A tyrosine flanked by leucines marks this site on the DNA polymerase beta domain protein region. Together they form a hydrophobic helical face, with glutamates farther along the helix and a strand nearby. The binder is a 67-residue minibinder.

Target sequence: MQAIKEQNLKEQVFEFLKTHKDELYEKFGVLHGGFFGSVAKGKEKENSDIDIYVEIEYSRIDLNAYLELIEYLEKAFKRKVDIITSNQLKHMRNHYKQNIIKNEIIHVF

Starting binder sequence: SEEENRRFFSRKARRFLREVIRKAASHPLFRGMSEKEIGSLFFRIFQSAPDDESFQRFLEALDRELQ

Computed backbone of the complex, before any changes:
Amino acid sequence: MQAIKEQNLKEQVFEFLKTHKDELYEKFGVLHGGFFGSVAKGKEKENSDIDIYVEIEYSRIDLNAYLELIEYLEKAFKRKVDIITSNQLKHMRNHYKQNIIKNEIIHVF
Amino acid sequence: SEEENRRFFSRKARRFLREVIRKAASHPLFRGMSEKEIGSLFFRIFQSAPDDESFQRFLEALDRELQ
Repeated sequence: MQAIKEQNLKEQVFEFLKTHKDELYEKFGVLHGGFFGSVAKGKEKENSDIDIYVEIEYSRIDLNAYLELIEYLEKAFKRKVDIITSNQLKHMRNHYKQNIIKNEIIHVF
Repeated sequence: SEEENRRFFSRKARRFLREVIRKAASHPLFRGMSEKEIGSLFFRIFQSAPDDESFQRFLEALDRELQ
């Protein structure tokens, strides 16, 4: 018997990215999506930000459209969203932080 | 906990960025470029920046040049 039926924030983020991957590609050029940080570790607090990882098709998007992607995700999750792209992670100079993020990412698609 | 950091794209930072793109589109330094082309250039710069603070400093310096 199911005692608790609740979908925690980690599951909500996973399911949203999985079920919206085609729209994310069509509107924003998102090729791969995942998440990391406190939500991926199940340690988020009531108002924690959601840390999203994306790989974006380089030629498809300009900076205004990238800001629209942030706003789209914030509206969907009703929380602040921080995004890191695959290219930003690759070029991150703080290799300690880079390794932490790489190891934390839950790749959804 | 409360580390919040602010990633560059807080709501205030997004308004500033949109404003810098619009100013650039009207400025002689970017003559011949549309707003979309400037946004694409800024996205390439953002992707190559080593951290958000470097990109923020670039935008602030550019905004001063556009005055």

All structures here are computer models, and every effect on binding is predicted from them rather than measured.

That tyrosine is the target's Y66, and the leucines are L63 and L67. The binder's first helix lies against the leucines, its second reaches Y66, and its N-terminal loop extends toward the strand at target D82. Each trial makes one substitution in the current lead, the best binder so far, and only substitutions that improve on it are carried forward.

## Trial 1: F46L

The binder bearing F46L is predicted to engage the target more tightly than the starting design does. In the second helix, leucine rests against target Y66 and Q88, just as phenylalanine does. Elsewhere, binder I21 replaces F55 in touching target L63. The smaller, more flexible side chain may let the helices settle more comfortably. This variant becomes the current lead.

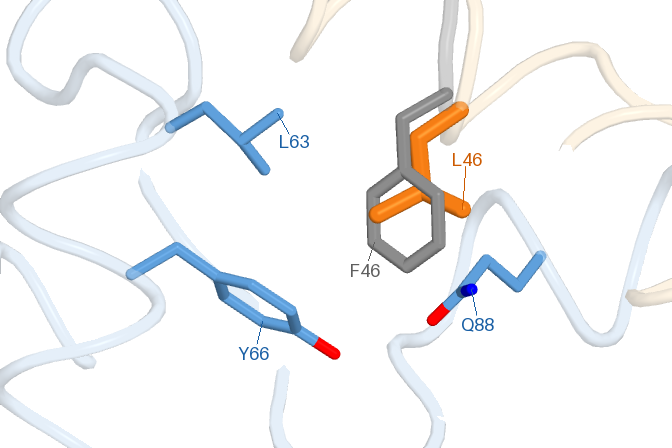
F46L beside target L63, Y66 and Q88, with the old side chain gray, the new one orange and target residues blue. Each close-up shows one of several predicted models, with close polar atoms joined by dashes; the description keeps to bonds found in a majority of the models.

## Trial 2: R7Y

What R7Y does, in the model, is boost binding. Arginine in this loop position forms a salt bridge with target D49 but sits close to the like charge of K80. Tyrosine lies against target K80 and V81, and hydrogen-bonds to E74 and, through its backbone, to D82. Binder R6 also gains a salt bridge to D82. Relief of the repulsion and a closer fit to the strand may both help. R7Y joins the current lead.

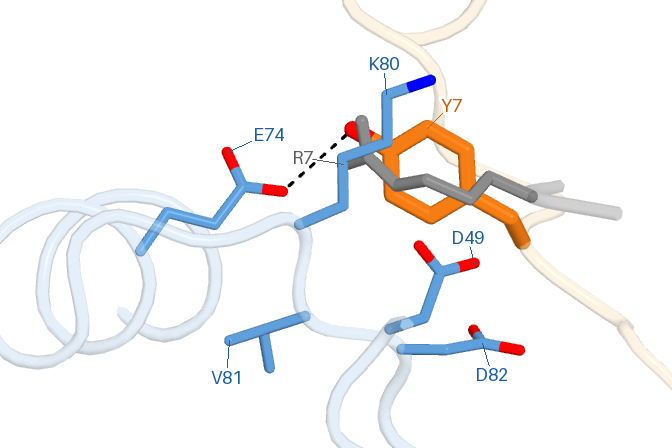
R7Y with target D49, E74, K80, V81 and D82.

## Trial 3: A13G

Here is the prediction for A13G: binding is down. Neither residue holds a steady contact with the target, yet binder R6 and Y7 lose some of theirs. Glycine favors helices less than alanine does, so it may loosen the first helix and the loop leading into it.

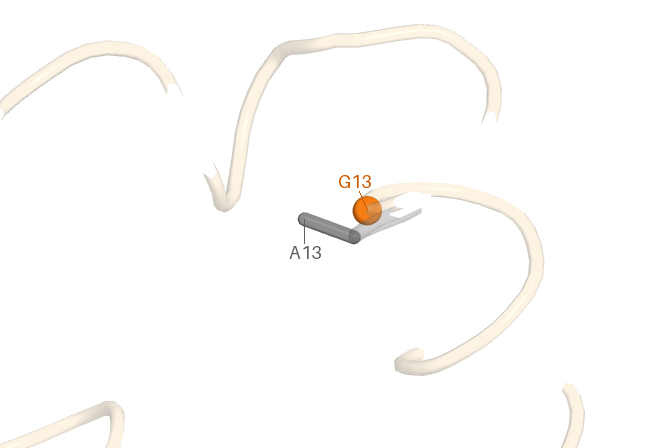
A13G, with no target residue close enough to be drawn.

## Trial 4: R14A

Versus the current lead, R14A is expected to bind far worse. From the first helix, arginine lays its long stem against target L67 and forms salt bridges with E71 and E74. Alanine can do neither job, which probably explains why the model finds no reliable placement for this binder.

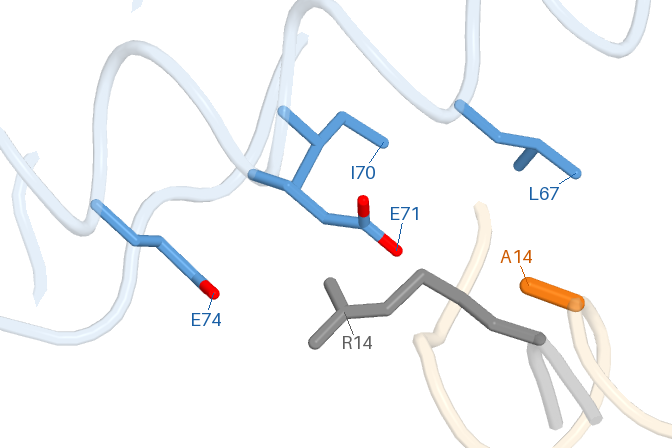
R14A with target L67, I70, E71 and E74.

## Trial 5: N5H

With N5H on the binder, predicted affinity roughly matches that of the current lead. Asparagine hydrogen-bonds to target D49, whereas histidine finds no lasting partner, and binder R6 lets go of D82 and I83. These loop contacts seem to be worth little. With nothing gained, N5 stays.

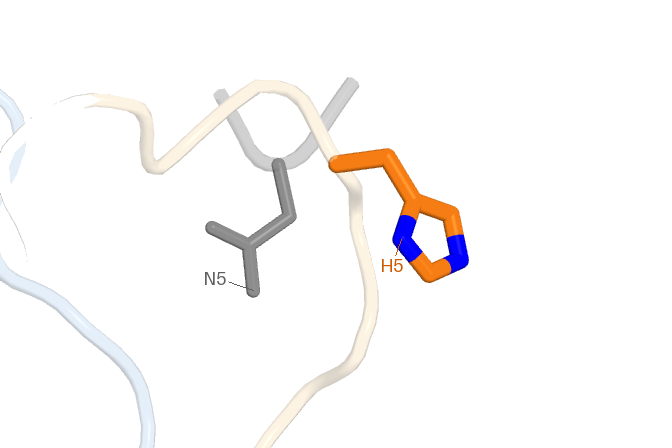
N5H, with the old binder laid onto the new pose and no target residue near enough to draw.

## Trial 6: F43W

The F43W variant should, by the model's estimate, bind much less tightly than the current lead. Phenylalanine projects from the second helix into a pocket lined by target I56, Y58, I61, D62, L63 and Y66. With tryptophan, no trustworthy arrangement of the complex emerges. The larger ring system is probably too bulky for this space.

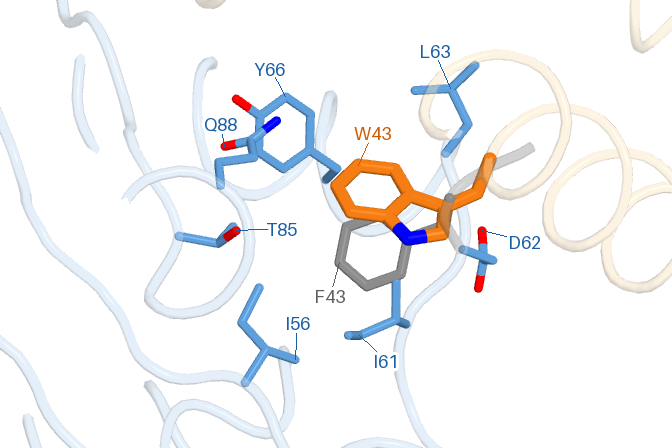
F43W among target I56, I61, D62, L63, Y66, T85 and Q88.

## Trial 7: Q47I

The binder bearing Q47I is computed to hold the target less tightly than the current lead does. Glutamine, in the second helix, touches target Y58, T85 and N87, and hydrogen-bonds to T85 and, by its backbone, to H91. Isoleucine keeps Y58 and makes a backbone bond to N87, but loses the T85 and H91 bonds, while binder L46 leaves target Q88. This partly polar patch appears to suit an amide better.

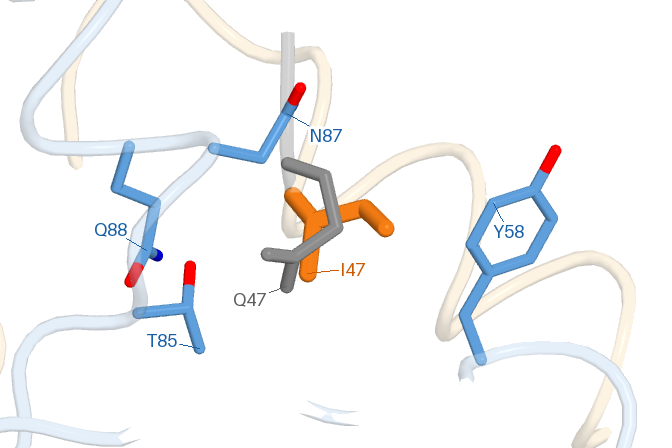
Q47I with target Y58, T85, N87 and Q88.

## Trial 8: R18F

R18F sharply reduces predicted binding. One helical turn beyond R14, this arginine also leans on target L67 and pairs with E71. Phenylalanine offers hydrophobic surface but no charge for the glutamate, a likely reason that the model cannot dock the variant with any certainty.

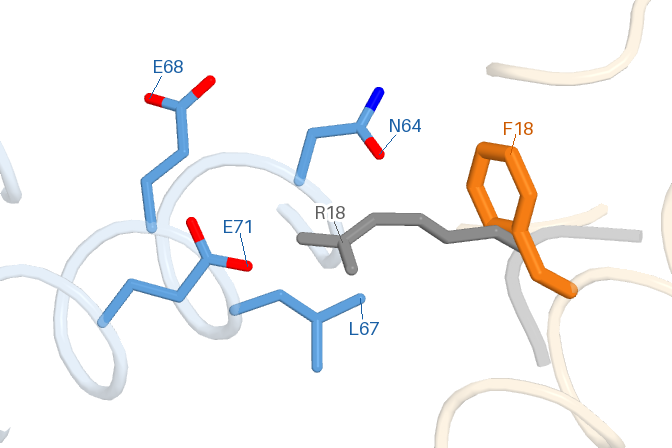
R18F with target N64, L67, E68 and E71.

## Trial 9: Q47L

For Q47L, the forecast is that binding is down steeply. Leucine still touches target Y58, T85 and N87, but glutamine's hydrogen bonds to T85 and H91 are gone, and several contacts of binder R6 and Y7 lapse. Filling the space is evidently not enough. The contacts do not clearly explain why leucine fares worse than isoleucine.

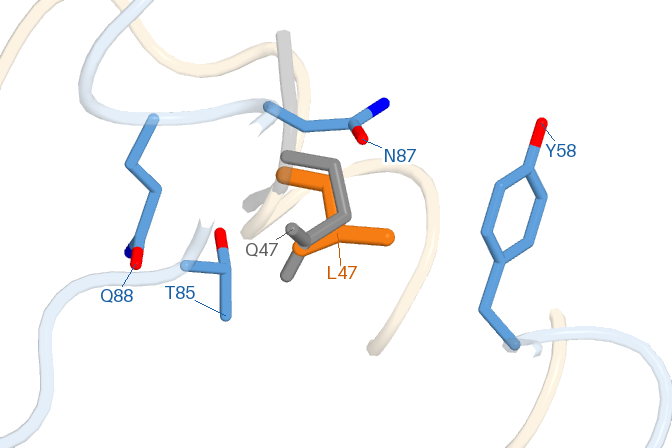
Q47L with target Y58, T85, N87 and Q88.

## Trial 10: R18H

Compared with the current lead, R18H binds far worse in the model. Histidine only grazes target N64 and L67, the salt bridge to E71 disappears, and binder Y7 loses its hold on E74, K80 and V81. Like phenylalanine, the short and mostly neutral histidine seems unable to supply arginine's reach and charge.

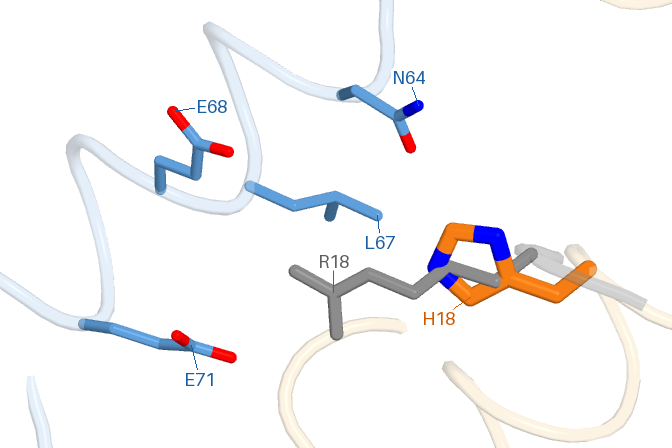
R18H with target N64, L67, E68 and E71.

## Trial 11: F42L

F42L leaves computed affinity about level with the current lead. Either side chain meets target L63 from the second helix, so an aromatic ring appears unnecessary here. Binder Y7 loses its contacts with target E74 and V81 at no evident net cost. F42 is retained.

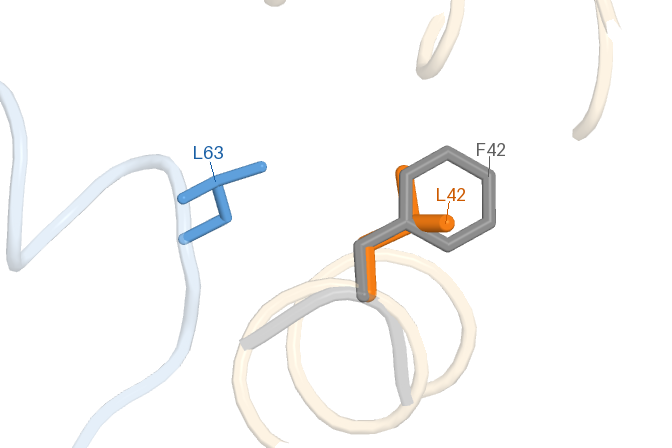
F42L beside target L63.

## Trial 12: L46V

The L46V variant is expected to bind much less tightly than the current lead. Leucine reaches target Y66 and Q88, while valine merely brushes L63 and Q88, and binder Y7 again sheds contacts. Although trimming phenylalanine to leucine is favorable, valine is probably too short to reach Y66, and its branching suits a helix less well.

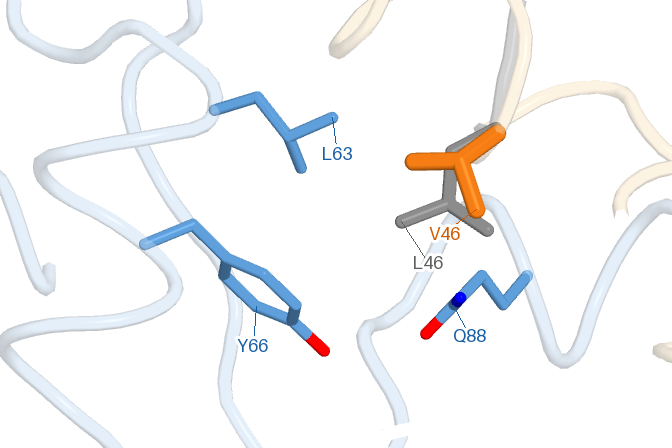
L46V with target L63, Y66 and Q88.

## Trial 13: F8K

The binder bearing F8K is predicted to engage the target about as tightly as the current lead does. Both residues only skim target D82 from the loop, and lysine forms no salt bridge there. Binder R6 loses its links to D82 and I83. Neither side chain seems to contribute much, and the substitution is not kept.

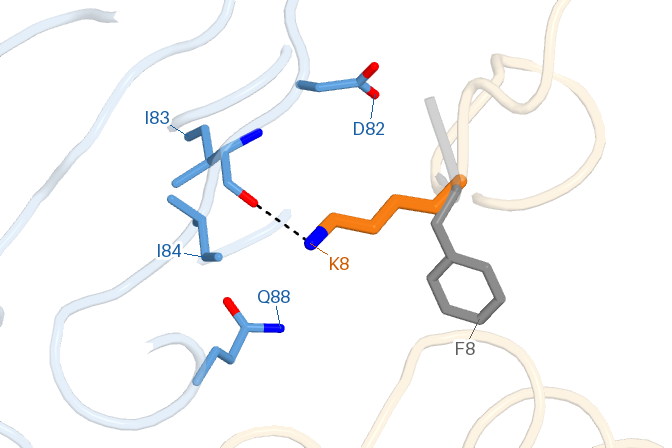
F8K with target D82, I83, I84 and Q88.

## Trial 14: F43K

What F43K does is cut modelled binding drastically. Phenylalanine's contacts with target I56, I61, L63, Y66 and their neighbors give way to a complex the model cannot settle on. Lysine would have to bury a charge in a largely hydrophobic pocket. Together with the tryptophan result, this suggests that both size and chemistry matter here.

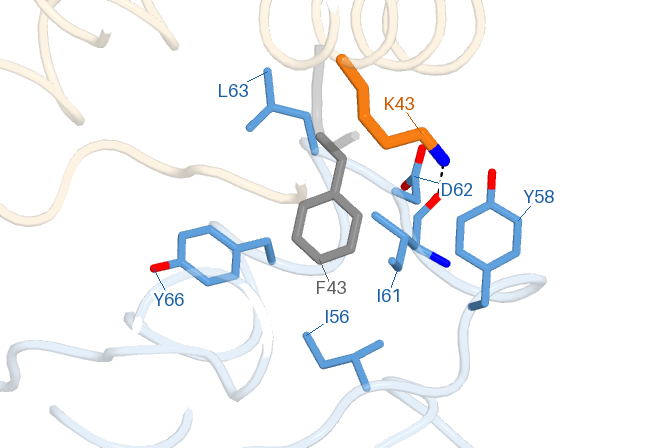
F43K among target I56, Y58, I61, D62, L63 and Y66.

## Trial 15: G39N

The call for G39N is that predicted binding falls a long way. Glycine in the second helix comes close enough for a backbone-to-backbone hydrogen bond with target L63. Asparagine presses against D62 and loses that bond. Binder S48 gains a contact with target H91, while R6 releases D82 and I83. The added side chain plausibly nudges the helix out of position.

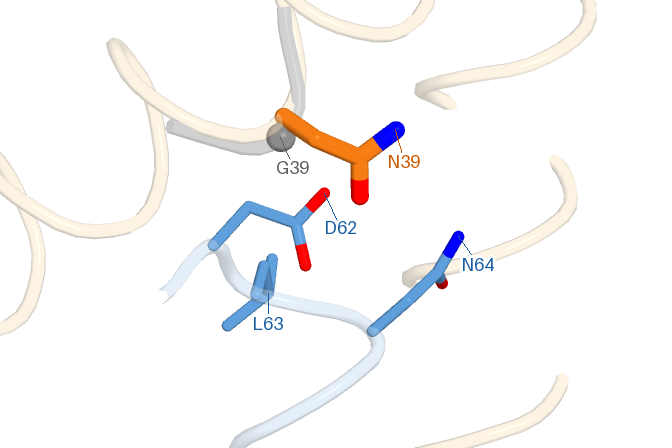
G39N with target D62, L63 and N64.

## Trial 16: F8L

Versus the current lead, F8L is predicted to bind better. Where phenylalanine hardly meets target D82, leucine settles against Y66 and L67. The loop rearranges: binder N5 and the R6 backbone engage target D82 and F9 reaches D49, while the R6 salt bridge to D82 and the Y7 hydrogen bond to E74 are lost. Leucine's fit on the hydrophobic face, which neither phenylalanine nor lysine achieves from this position, probably outweighs those losses. F8L joins the current lead.

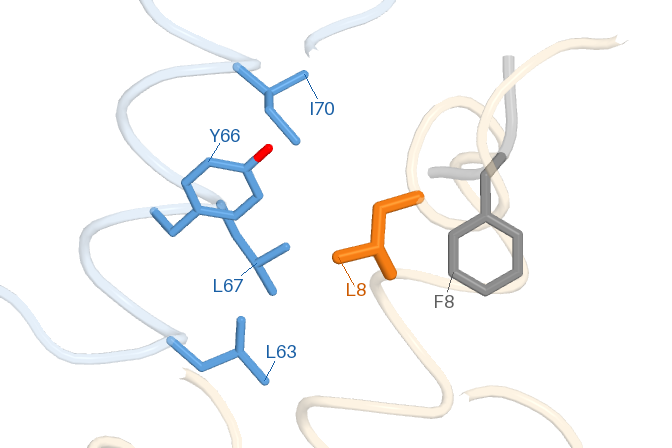
F8L with target L63, Y66, L67 and I70.

## Trial 17: G39H

With G39H on the binder, computed affinity is greatly decreased relative to the current lead. Histidine keeps the backbone bond to target L63, touches D62 and N64, and hydrogen-bonds to the N64 backbone. Binder K36 gains a salt bridge to D62, but I21 leaves L63. Since asparagine and histidine both do badly, with or without the backbone bond, crowding is the likelier cause. Extra contacts need not mean a better fit.

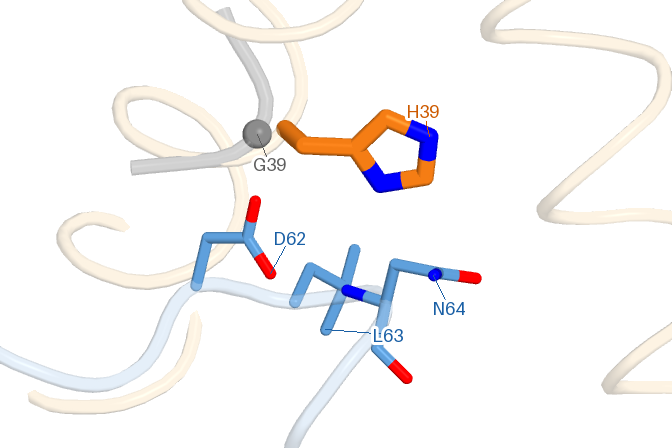
G39H with target D62, L63 and N64.

## Trial 18: A49M

The A49M variant should bind far less tightly than the current lead, according to the model. In the loop after the second helix, both alanine and methionine make only glancing contact with target H91. Farther away, binder N5 and R6 lose contacts with target D82 and I84, while F9 gains I70 and F55 gains L63. The local contacts do not explain so large a drop.

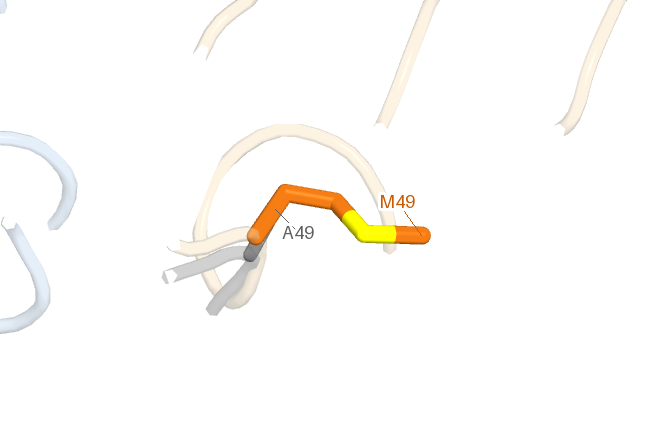
A49M, with no target residue close enough to be drawn.

## What the target wants

The best design carries F46L, R7Y and F8L. It is predicted to bind far better than the starting binder, and its interface is modelled with confidence.

Final binder sequence: SEEENRYLFSRKARRFLREVIRKAASHPLFRGMSEKEIGSLFFRILQSAPDDESFQRFLEALDRELQ

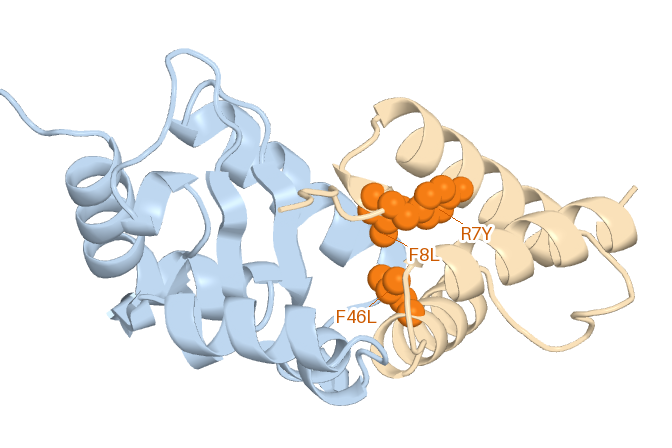
The whole final complex, with the target pale blue, the binder pale orange and the side chains that differ from the start as orange spheres.

The predictions favor a well-fitted hydrophobic center around target L63, Y66 and L67. Binder position 43 needs phenylalanine rather than tryptophan or lysine, and positions 46 and 8 do best with leucine. Position 42 accepts either phenylalanine or leucine. Glycine is favored at 39, where the backbones meet.

Around that center, the predictions favor binder R14 and R18, which cover target L67 and pair with the nearby glutamates, and Q47, which hydrogen-bonds to target T85. Tyrosine is preferred to arginine at binder position 7, although its contacts do not persist after F8L, and individual polar contacts in this loop appear expendable.

The changes to avoid, on these predictions, are removing either arginine, putting a hydrophobic residue at 47, shrinking 46 to valine and adding bulk at 39. Even the binder's alanines at 13 and 49, which have little or no contact with the target, are favored over glycine and methionine, respectively.